Side-chain swaps in a minibinder against a putative sugar epimerase

The target is a putative nucleoside-diphosphate sugar epimerase from Bacillota.

Target sequence: MKITVLGSLGNINRNYLPSLIADGHDVTVITSSNDRIADIEALGAKPAVGSNLDVEFLAQAFAGSDVVYLMISGINYASGTDMRQTAIDLAENYKVAVLKSGVKNVVNLSSVGADNANAGILYSYHSVEDALNSLESVNIVHIRPVGFYSNLFVDMQSLKTQQTIFSPISVDIPQGWVSPVDIANVVYAMISHTPAGKSAKFIVSDWATGNDWLNALAEEGIEAKYQQISVETLAENMKKIGFHENTANGFAQMNRACENADEFYASLRATDYHLGKVKVGDFAKVFADVYNKSV

Starting binder sequence: MNFFFFLFFFMKELLEEILFSYPPEDIEKLTDKDSEKYKEARRKLEEEAKKRGVPKEELWIFFLGLVKERLFEMKR

Modelled complex:
């Protein structure tokens, strides 16, 4: 097949691209940087250098492809960017580029929050899914991951200095966690065999409460307590360090929605979601290796 | 809540761009203080930390976290 992917050589793409190349597909990787040309070619793929803000470039890069992989990238929180508005603008670009290109099969990286109006910042992906779903003659699967394991690194400093995880989520409320490895396996499968019509696939690597994390970290020699904070405190702190107000409030609403986990994960639990292989204990070992490092 | 709780979302995409600028055979070298790749990555992160007024050691710890996660992924 002829396959074109957005996302350069990021954490998801690096985990599946070698497999597509090994299968003998003609793979093009879109990147915004000339610095990635040599690395993309070393994988056995073709680079296409351009911006996801350039609709004509995207349409040309997608043209002749049997399937394209879409994802949102280029969000710079340090610039005070409104993440929701950025997602809306990119969604329109992707819709127009797919339409102009004549591509009939799309795999879109979405979010667990895409079908939940209460999901705060994650509901930005609803606009992306709606724009793409408006393409009548195009097969589209939306891949909807939960939160990434790497998000736990935000707790590294408070664990090292105060022996505390600070979270807006109550300690007994389970959350879904995901590894890029498990996402990449689903992306590979959906690129290889794109479902007909419009569909979505949820992905969770493992489930954990705050207590489950405390226990997993304790098994690795990290003793900590868990202190709940308000979502308002979270939003205020984000604004103080330069986040756009809509983005900060969107993260607060996301966490408010996650506290109501039965509602937040209801559509996921009603489906045959993909249960991944990377477990909380596996990531806790990675986290502890960083925590215990003498340097 | 300390200031560094939110640094992750400011810096994650940049840290990943720096990480994934290294080919797979160089990733383990990023954990070796004596390697040229470690020293290069260290200098890049110190420059980015200075530009943004953030603590360089905290930024390095986040980056090292991403490096070790990637090494774990590569072994599966």
């Amino acid at each position: 097949m002829k396959i074109t992917v957005l996302g350069s050589l990021g954490n998801i793409n690096r985990n599946y691209l070698p497999s597509l190349i090994a299968d003998g597909h003609d793979v093009t990787v879109i990147t915004s940087s000339n610095d990635r040309i040599a690395d993309i070619e070393a994988l056995g793929a073709k680079p296409a250098v351009g911006s996801n803000l350039d609709v004509e470039f995207l349409a040309q890069a997608f043209a002749g492809s049997d399937v394209v992989y879409l994802m949102i990238s280029g969000i710079n929180y340090a610039s005070g960017t409104d993440m929701r508005q950025t997602a809306i603008d990119l969604a329109e670009n992707y819709k127009v580029a797919v339409l102009k290109s004549g591509v009939k099969n799309v795999v879109n990286l979405s979010s667990v929050g895409a079908d939940n109006a209460n999901a705060g910042i994650l509901y930005s992906y609803h606009s992306v899914e709606d724009a793409l779903n408006s393409l009548e003659s195009v097969n589209i699967v939306h891949i909807r991951p939960v939160g990434f394991y790497s998000n736990l690194f935000v707790d590294m400093q408070s664990l090292k200095t105060q022996q505390t995880i600070f979270s807006p989520i109550s300690v007994d409320i389970p959350q879904g966690w995901v590894s890029p490895v498990d996402i990449a396996n689903v992306v590979y499968a959906m690129i290889s065999h794109t479902p007909a019509g419009k569909s979505a696939k949820f992905i969770v690597s493992d489930w954990a409460t705050g207590n489950d994390w405390l226990n997993a970290l304790a098994e690795e020699g990290i003793e900590a307590k868990y202190q709940q904070i308000s979502v308002e405190t979270l939003a205020e702190n984000m604004k103080k360090i330069g986040f756009h107000e809509n983005t900060a409030n969107g993260f607060a609403q996301m966490n408010r929605a996650c506290e109501n986990a039965d509602e937040f994960y209801a559509s996921l639990r009603a489906t045959d979601y993909h249960l991944g292989k990377v477990k909380v204990g596996d990531f806790a070992k990675v986290f502890a290796d960083v925590y215990n490092k003498s340097v | 809540m300390n200031f560094f709780f939110f640094l992750f979302f400011f810096m994650k995409e940049l840290l990943e761009e720096i990480l994934f600028s290294y080919p797979p055979e160089d990733i383990e070298k990023l954990t070796d203080k004596d390697s040229e790749k470690y020293k290069e990555a260290r200098r890049k992160l110190e420059e980015e930390a200075k530009k943004r007024g953030v603590p360089k050691e905290e930024l390095w710890i986040f980056f090292l976290g991403l490096v070790k996660e990637r090494l774990f992924e590569m072994k599966r």

Every structure and binding outcome here is predicted, not measured.

1. Here's the takeaway for I61A: predicted binding deteriorates relative to the starting binder, our template. In the binder's helix 4, I61 only grazes target M156 and V290, and alanine grazes these and S294. Binder K12 and E13 lose hydrogen bonds to target N151 and I75, but the local contacts do not explain the loss.

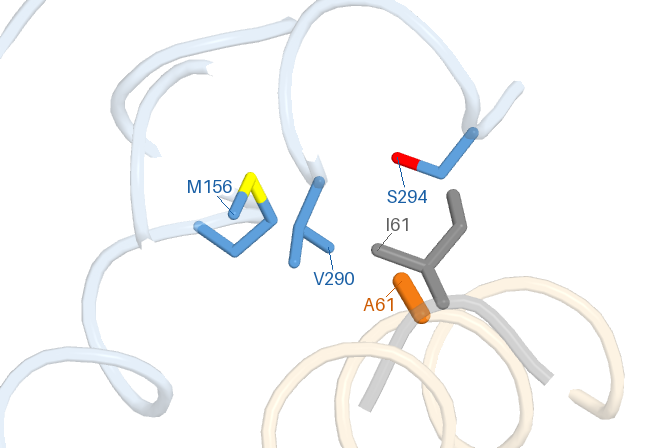
I61A beside target M156, V290 and S294, with the old side chain gray, the new one orange and target residues blue. Throughout, dashed lines are the polar contacts of just the one model drawn; the text goes by what most predictions agree on, which may be fewer bonds.

2. The variant K12V with G65W gives a predicted affinity loss. In the template, K12 of helix 1 hydrogen-bonds to target S150 and N151, while binder G65 lies lightly against target F153, V286 and V290. The variant cannot be placed reliably on the target. Lost hydrogen bonds or crowding by tryptophan could each be responsible.

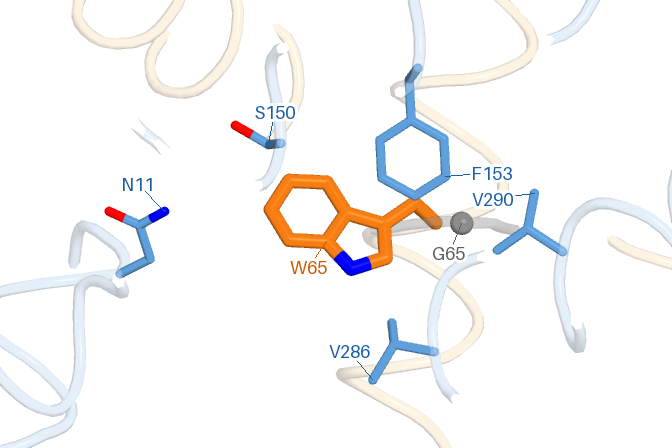
G65W with target F153, V286 and V290.

3. L66M appears, in the prediction, to impair binding. Binder L66 brushes target S150 and F153, whereas methionine makes no consistent contact. Binder F6 and R76 gain packing, but K12 loses its hydrogen bond to target N151. Branched leucine may fit here better than a longer, more flexible chain.

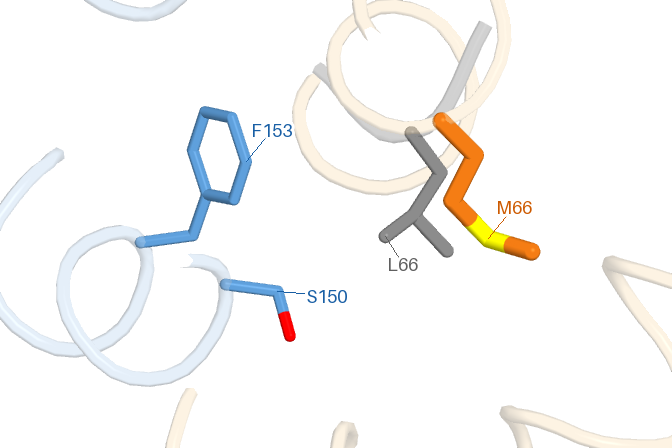
L66M with target S150 and F153.

4. The takeaway for F9L is that predicted binding holds steady, so the template stays. Binder F9 rests against target V154 and F251, while leucine only skims target Y77 and F243. Giving up that packing at no evident cost suggests that the ring is dispensable.

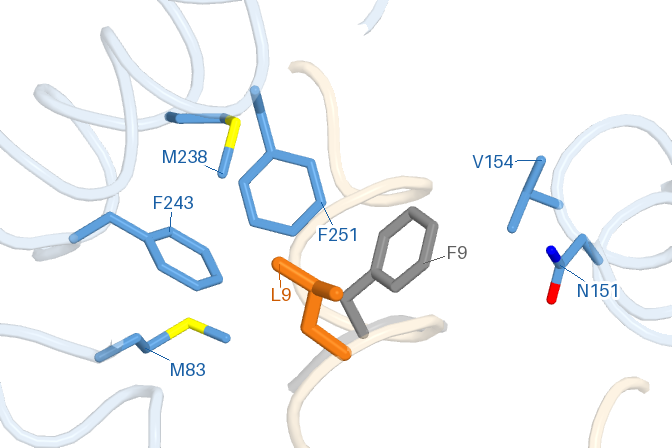
F9L with target V154, F243 and F251.

5. Pairing Y22R with R70M leads to a large loss of predicted affinity. Binder Y22, in a loop, scarcely reaches target R14, while binder R70 lies against R14 and hydrogen-bonds to target N15. The variant has no dependable bound structure. Methionine cannot replace arginine as a hydrogen-bond donor, and R22 might repel target R14, but neither swap is tested alone.

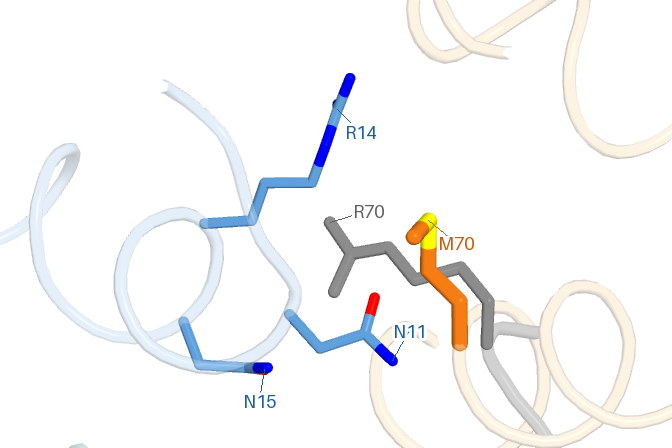
R70M with target N11, R14 and N15.

6. R70W with E73K is predicted to impair binding. Tryptophan packs against target N11 and R14 but gives up arginine's hydrogen bond to N15. Lysine keeps glutamate's contacts with target N15 and V181 despite the reversed charge. Binder K12 and E13 also lose hydrogen bonds, so the cost may lie in a disturbed polar network.

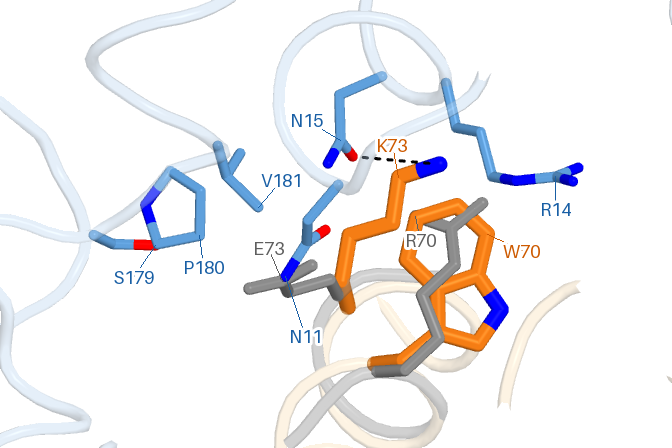
R70W and E73K with target N11, R14, N15 and V181.

7. Here's the takeaway for E13D with I61A: predicted binding deteriorates sharply. Binder E13 hydrogen-bonds to the backbone of target G74 and I75, and the shorter aspartate may fall short, though the modelled complex is too uncertain to show this. I61A is already unfavorable alone, so E13D cannot take all the blame.

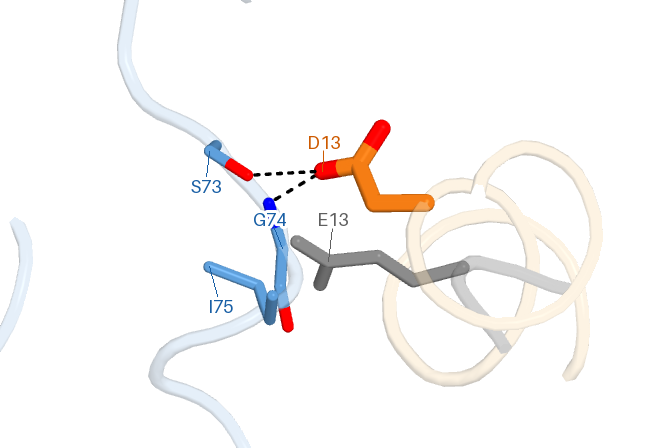
E13D with target S73, G74 and I75.

8. Variant L66R brings a large predicted affinity loss. Leucine's light contact with target S150 and F153 gives way to a complex with no reliable arrangement. A long, charged chain is probably costly to bury beside F153. Together with L66M, this suggests that even a lightly touching position can be selective.

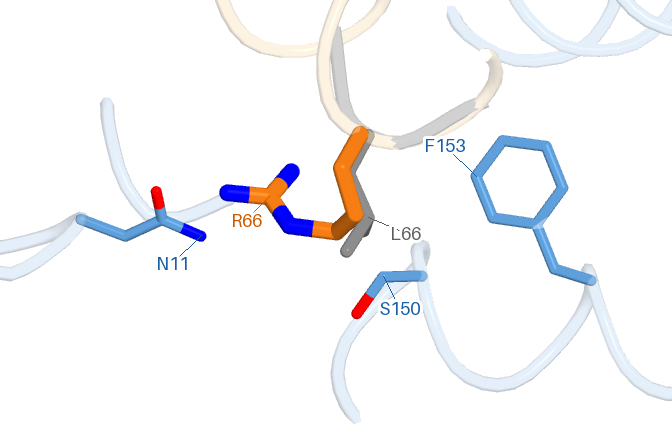
L66R with target N11, S150 and F153.

9. F3E appears to improve modelled binding. In the binder's opening loop, F3 leans on target I241, which glutamate hardly reaches. The contacts do not explain the gain, although a charged group may suit an exposed loop better than an oily ring. This variant becomes the template.

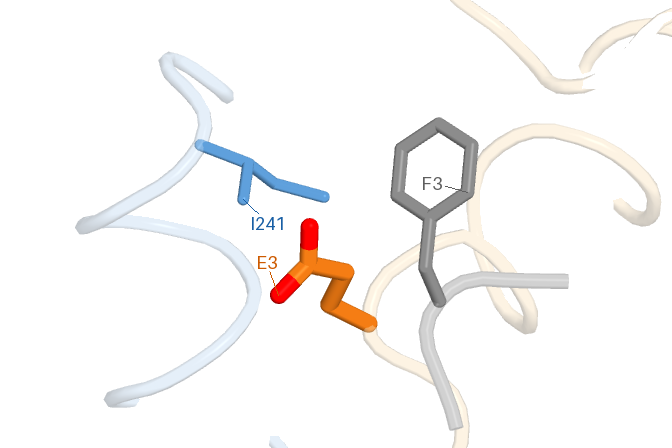
F3E with target I241.

10. For F20N with E69Q, the takeaway is that predicted binding improves. Asparagine gives up the ring's packing against target L9, G10, N11 and R14 but keeps the backbone hydrogen bond to R14. Glutamine rests on target F283 as glutamate did. Elsewhere, binder E13 and R70 gain hydrogen bonds while K12 and E73 lose them. A neutral amide may be easier to bury beside F283, but the credit cannot be divided. Both swaps enter the template.

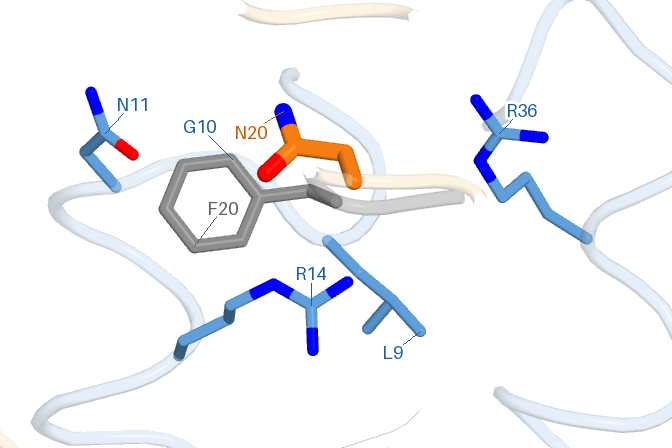
F20N with target L9, G10, N11, R14 and R36.

11. Variant K68V shows a large loss in predicted affinity. Binder K68 packs against target D289 and V290 and forms a salt bridge with D289, despite the nearby positive charge of target K293. Valine keeps the packing and adds target V286, but cannot pair charges. The salt bridge seems worth more than the added hydrophobic contact.

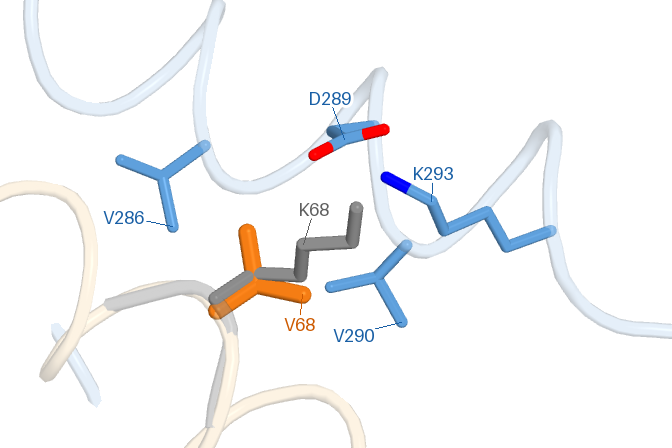
K68V with target V286, D289, V290 and K293.

12. I61V with R76Q is predicted to improve binding. Valine preserves isoleucine's contact with target S294 and, unlike alanine, remains branched. At the binder's tail, R76 only grazes target D282, whereas glutamine settles against target V181. That new packing may help, though neither swap is isolated. Both are carried forward.

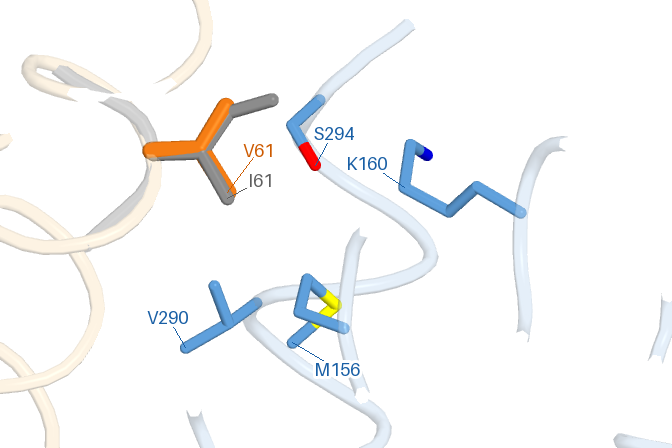
I61V with target M156, V290 and S294.

13. Here's the takeaway for N2L with K68V: predicted binding deteriorates greatly. Binder position 2 trades a faint contact with target Q157 for faint ones around target F166 and I229. Valine again removes the salt bridge to target D289. Since K68V alone does similar damage, it is the likely cause.

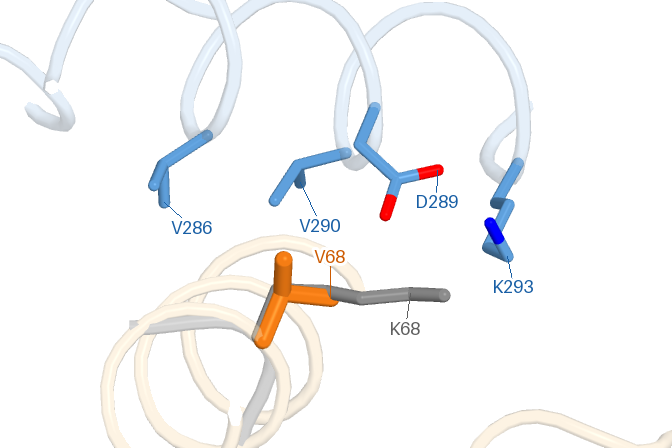
K68V with target V286, D289, V290 and K293.

14. Variant F9L, made on the current template, yields a predicted affinity gain. Here binder F9 contacts target N151, V154 and F243, while leucine nestles against target F243 and F251, a good chemical match for an aliphatic chain. The same swap is neutral in variant 4, so its value apparently depends on the intervening changes. It joins the template.

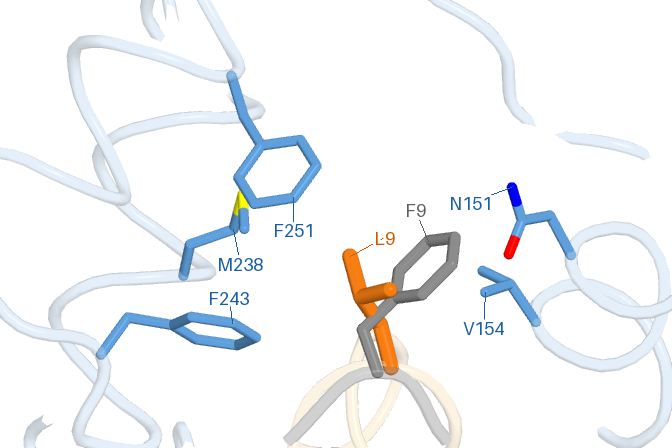
F9L with target N151, V154, F243 and F251.

15. E13W with Q69W appears to leave predicted binding about the same. Binder W13 extends its contact from target I75 to G74 and N76, and binder W69 spreads from target F283 to Y149, V278 and V286. Meanwhile binder F5 and F6 lose their packing against target V154, which may offset the broader coverage. The template stays.

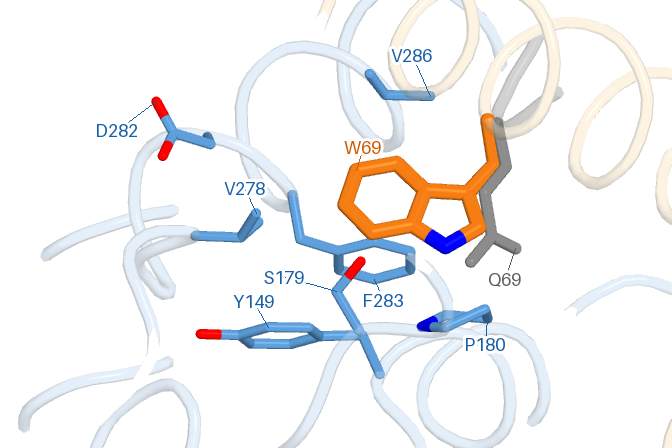
Q69W with target Y149, V278, F283 and V286.

16. The takeaway for F8E is that predicted binding deteriorates severely. Binder F8 covers target S150, F153 and V154, while glutamate retains only F153. Binder E16 and N20 also lose hydrogen bonds to target N11 and R36. Unlike the same substitution at loop position 3, this one probably pushes a charge into a central hydrophobic patch.

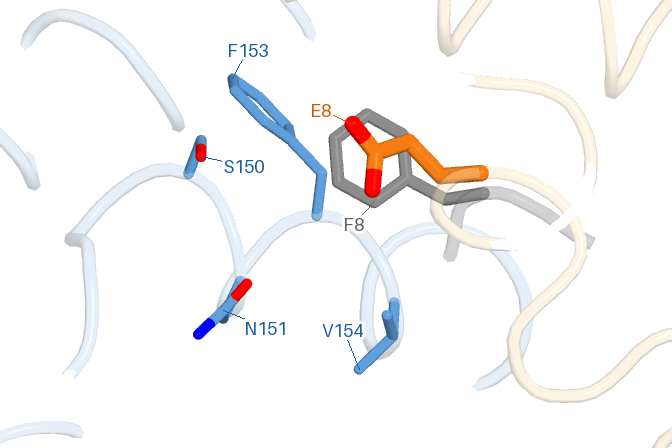
F8E with target S150, N151, F153 and V154.

The best design overall is variant 14, carrying F3E, F9L, F20N, I61V, E69Q and R76Q. It is predicted to bind far better than the start, and its interface is modelled with confidence.

Final binder sequence: MNEFFFLFLFMKELLEEILNSYPPEDIEKLTDKDSEKYKEARRKLEEEAKKRGVPKEELWVFFLGLVKQRLFEMKQ

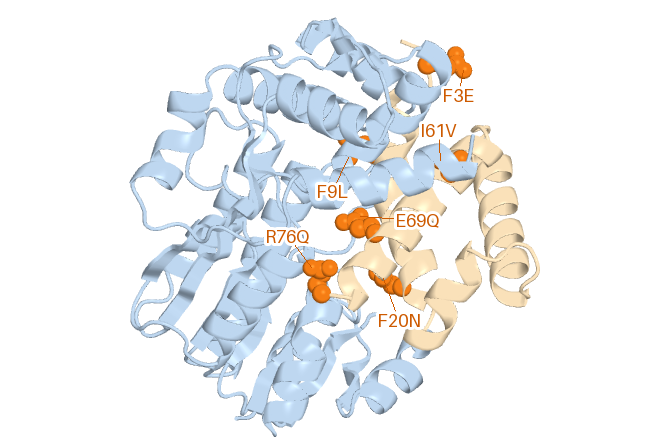
The whole final complex, with the target pale blue, the binder pale orange and side chains that differ from the start as orange spheres.

What the predictions favor is a pair of binder helices combining hydrophobic packing with specific polar contacts. On helix 1, aromatic F5, F6 and F8 surround target V154, while binder L9 and F10 meet target F243. Further along, polar K12 hydrogen-bonds to target S150 and N151, and binder E16 to target N11.

On helix 4, the predictions favor a positive charge at 68 facing target D289, leucine at 66 beside target F153, and a branched hydrophobic residue at 61. Binder F72 covers target V278 and V286, and binder R70 hydrogen-bonds to target N11. Neutral amides suit binder positions 20, 69 and 76, though that evidence comes from paired swaps.

The predictions argue against removing the salt bridge, trimming position 61 to alanine, or placing charge near target F153 through binder position 8 or 66. Extra aromatic bulk brings no dependable gain in expected binding, and positions 3 and 9 end up better without their rings.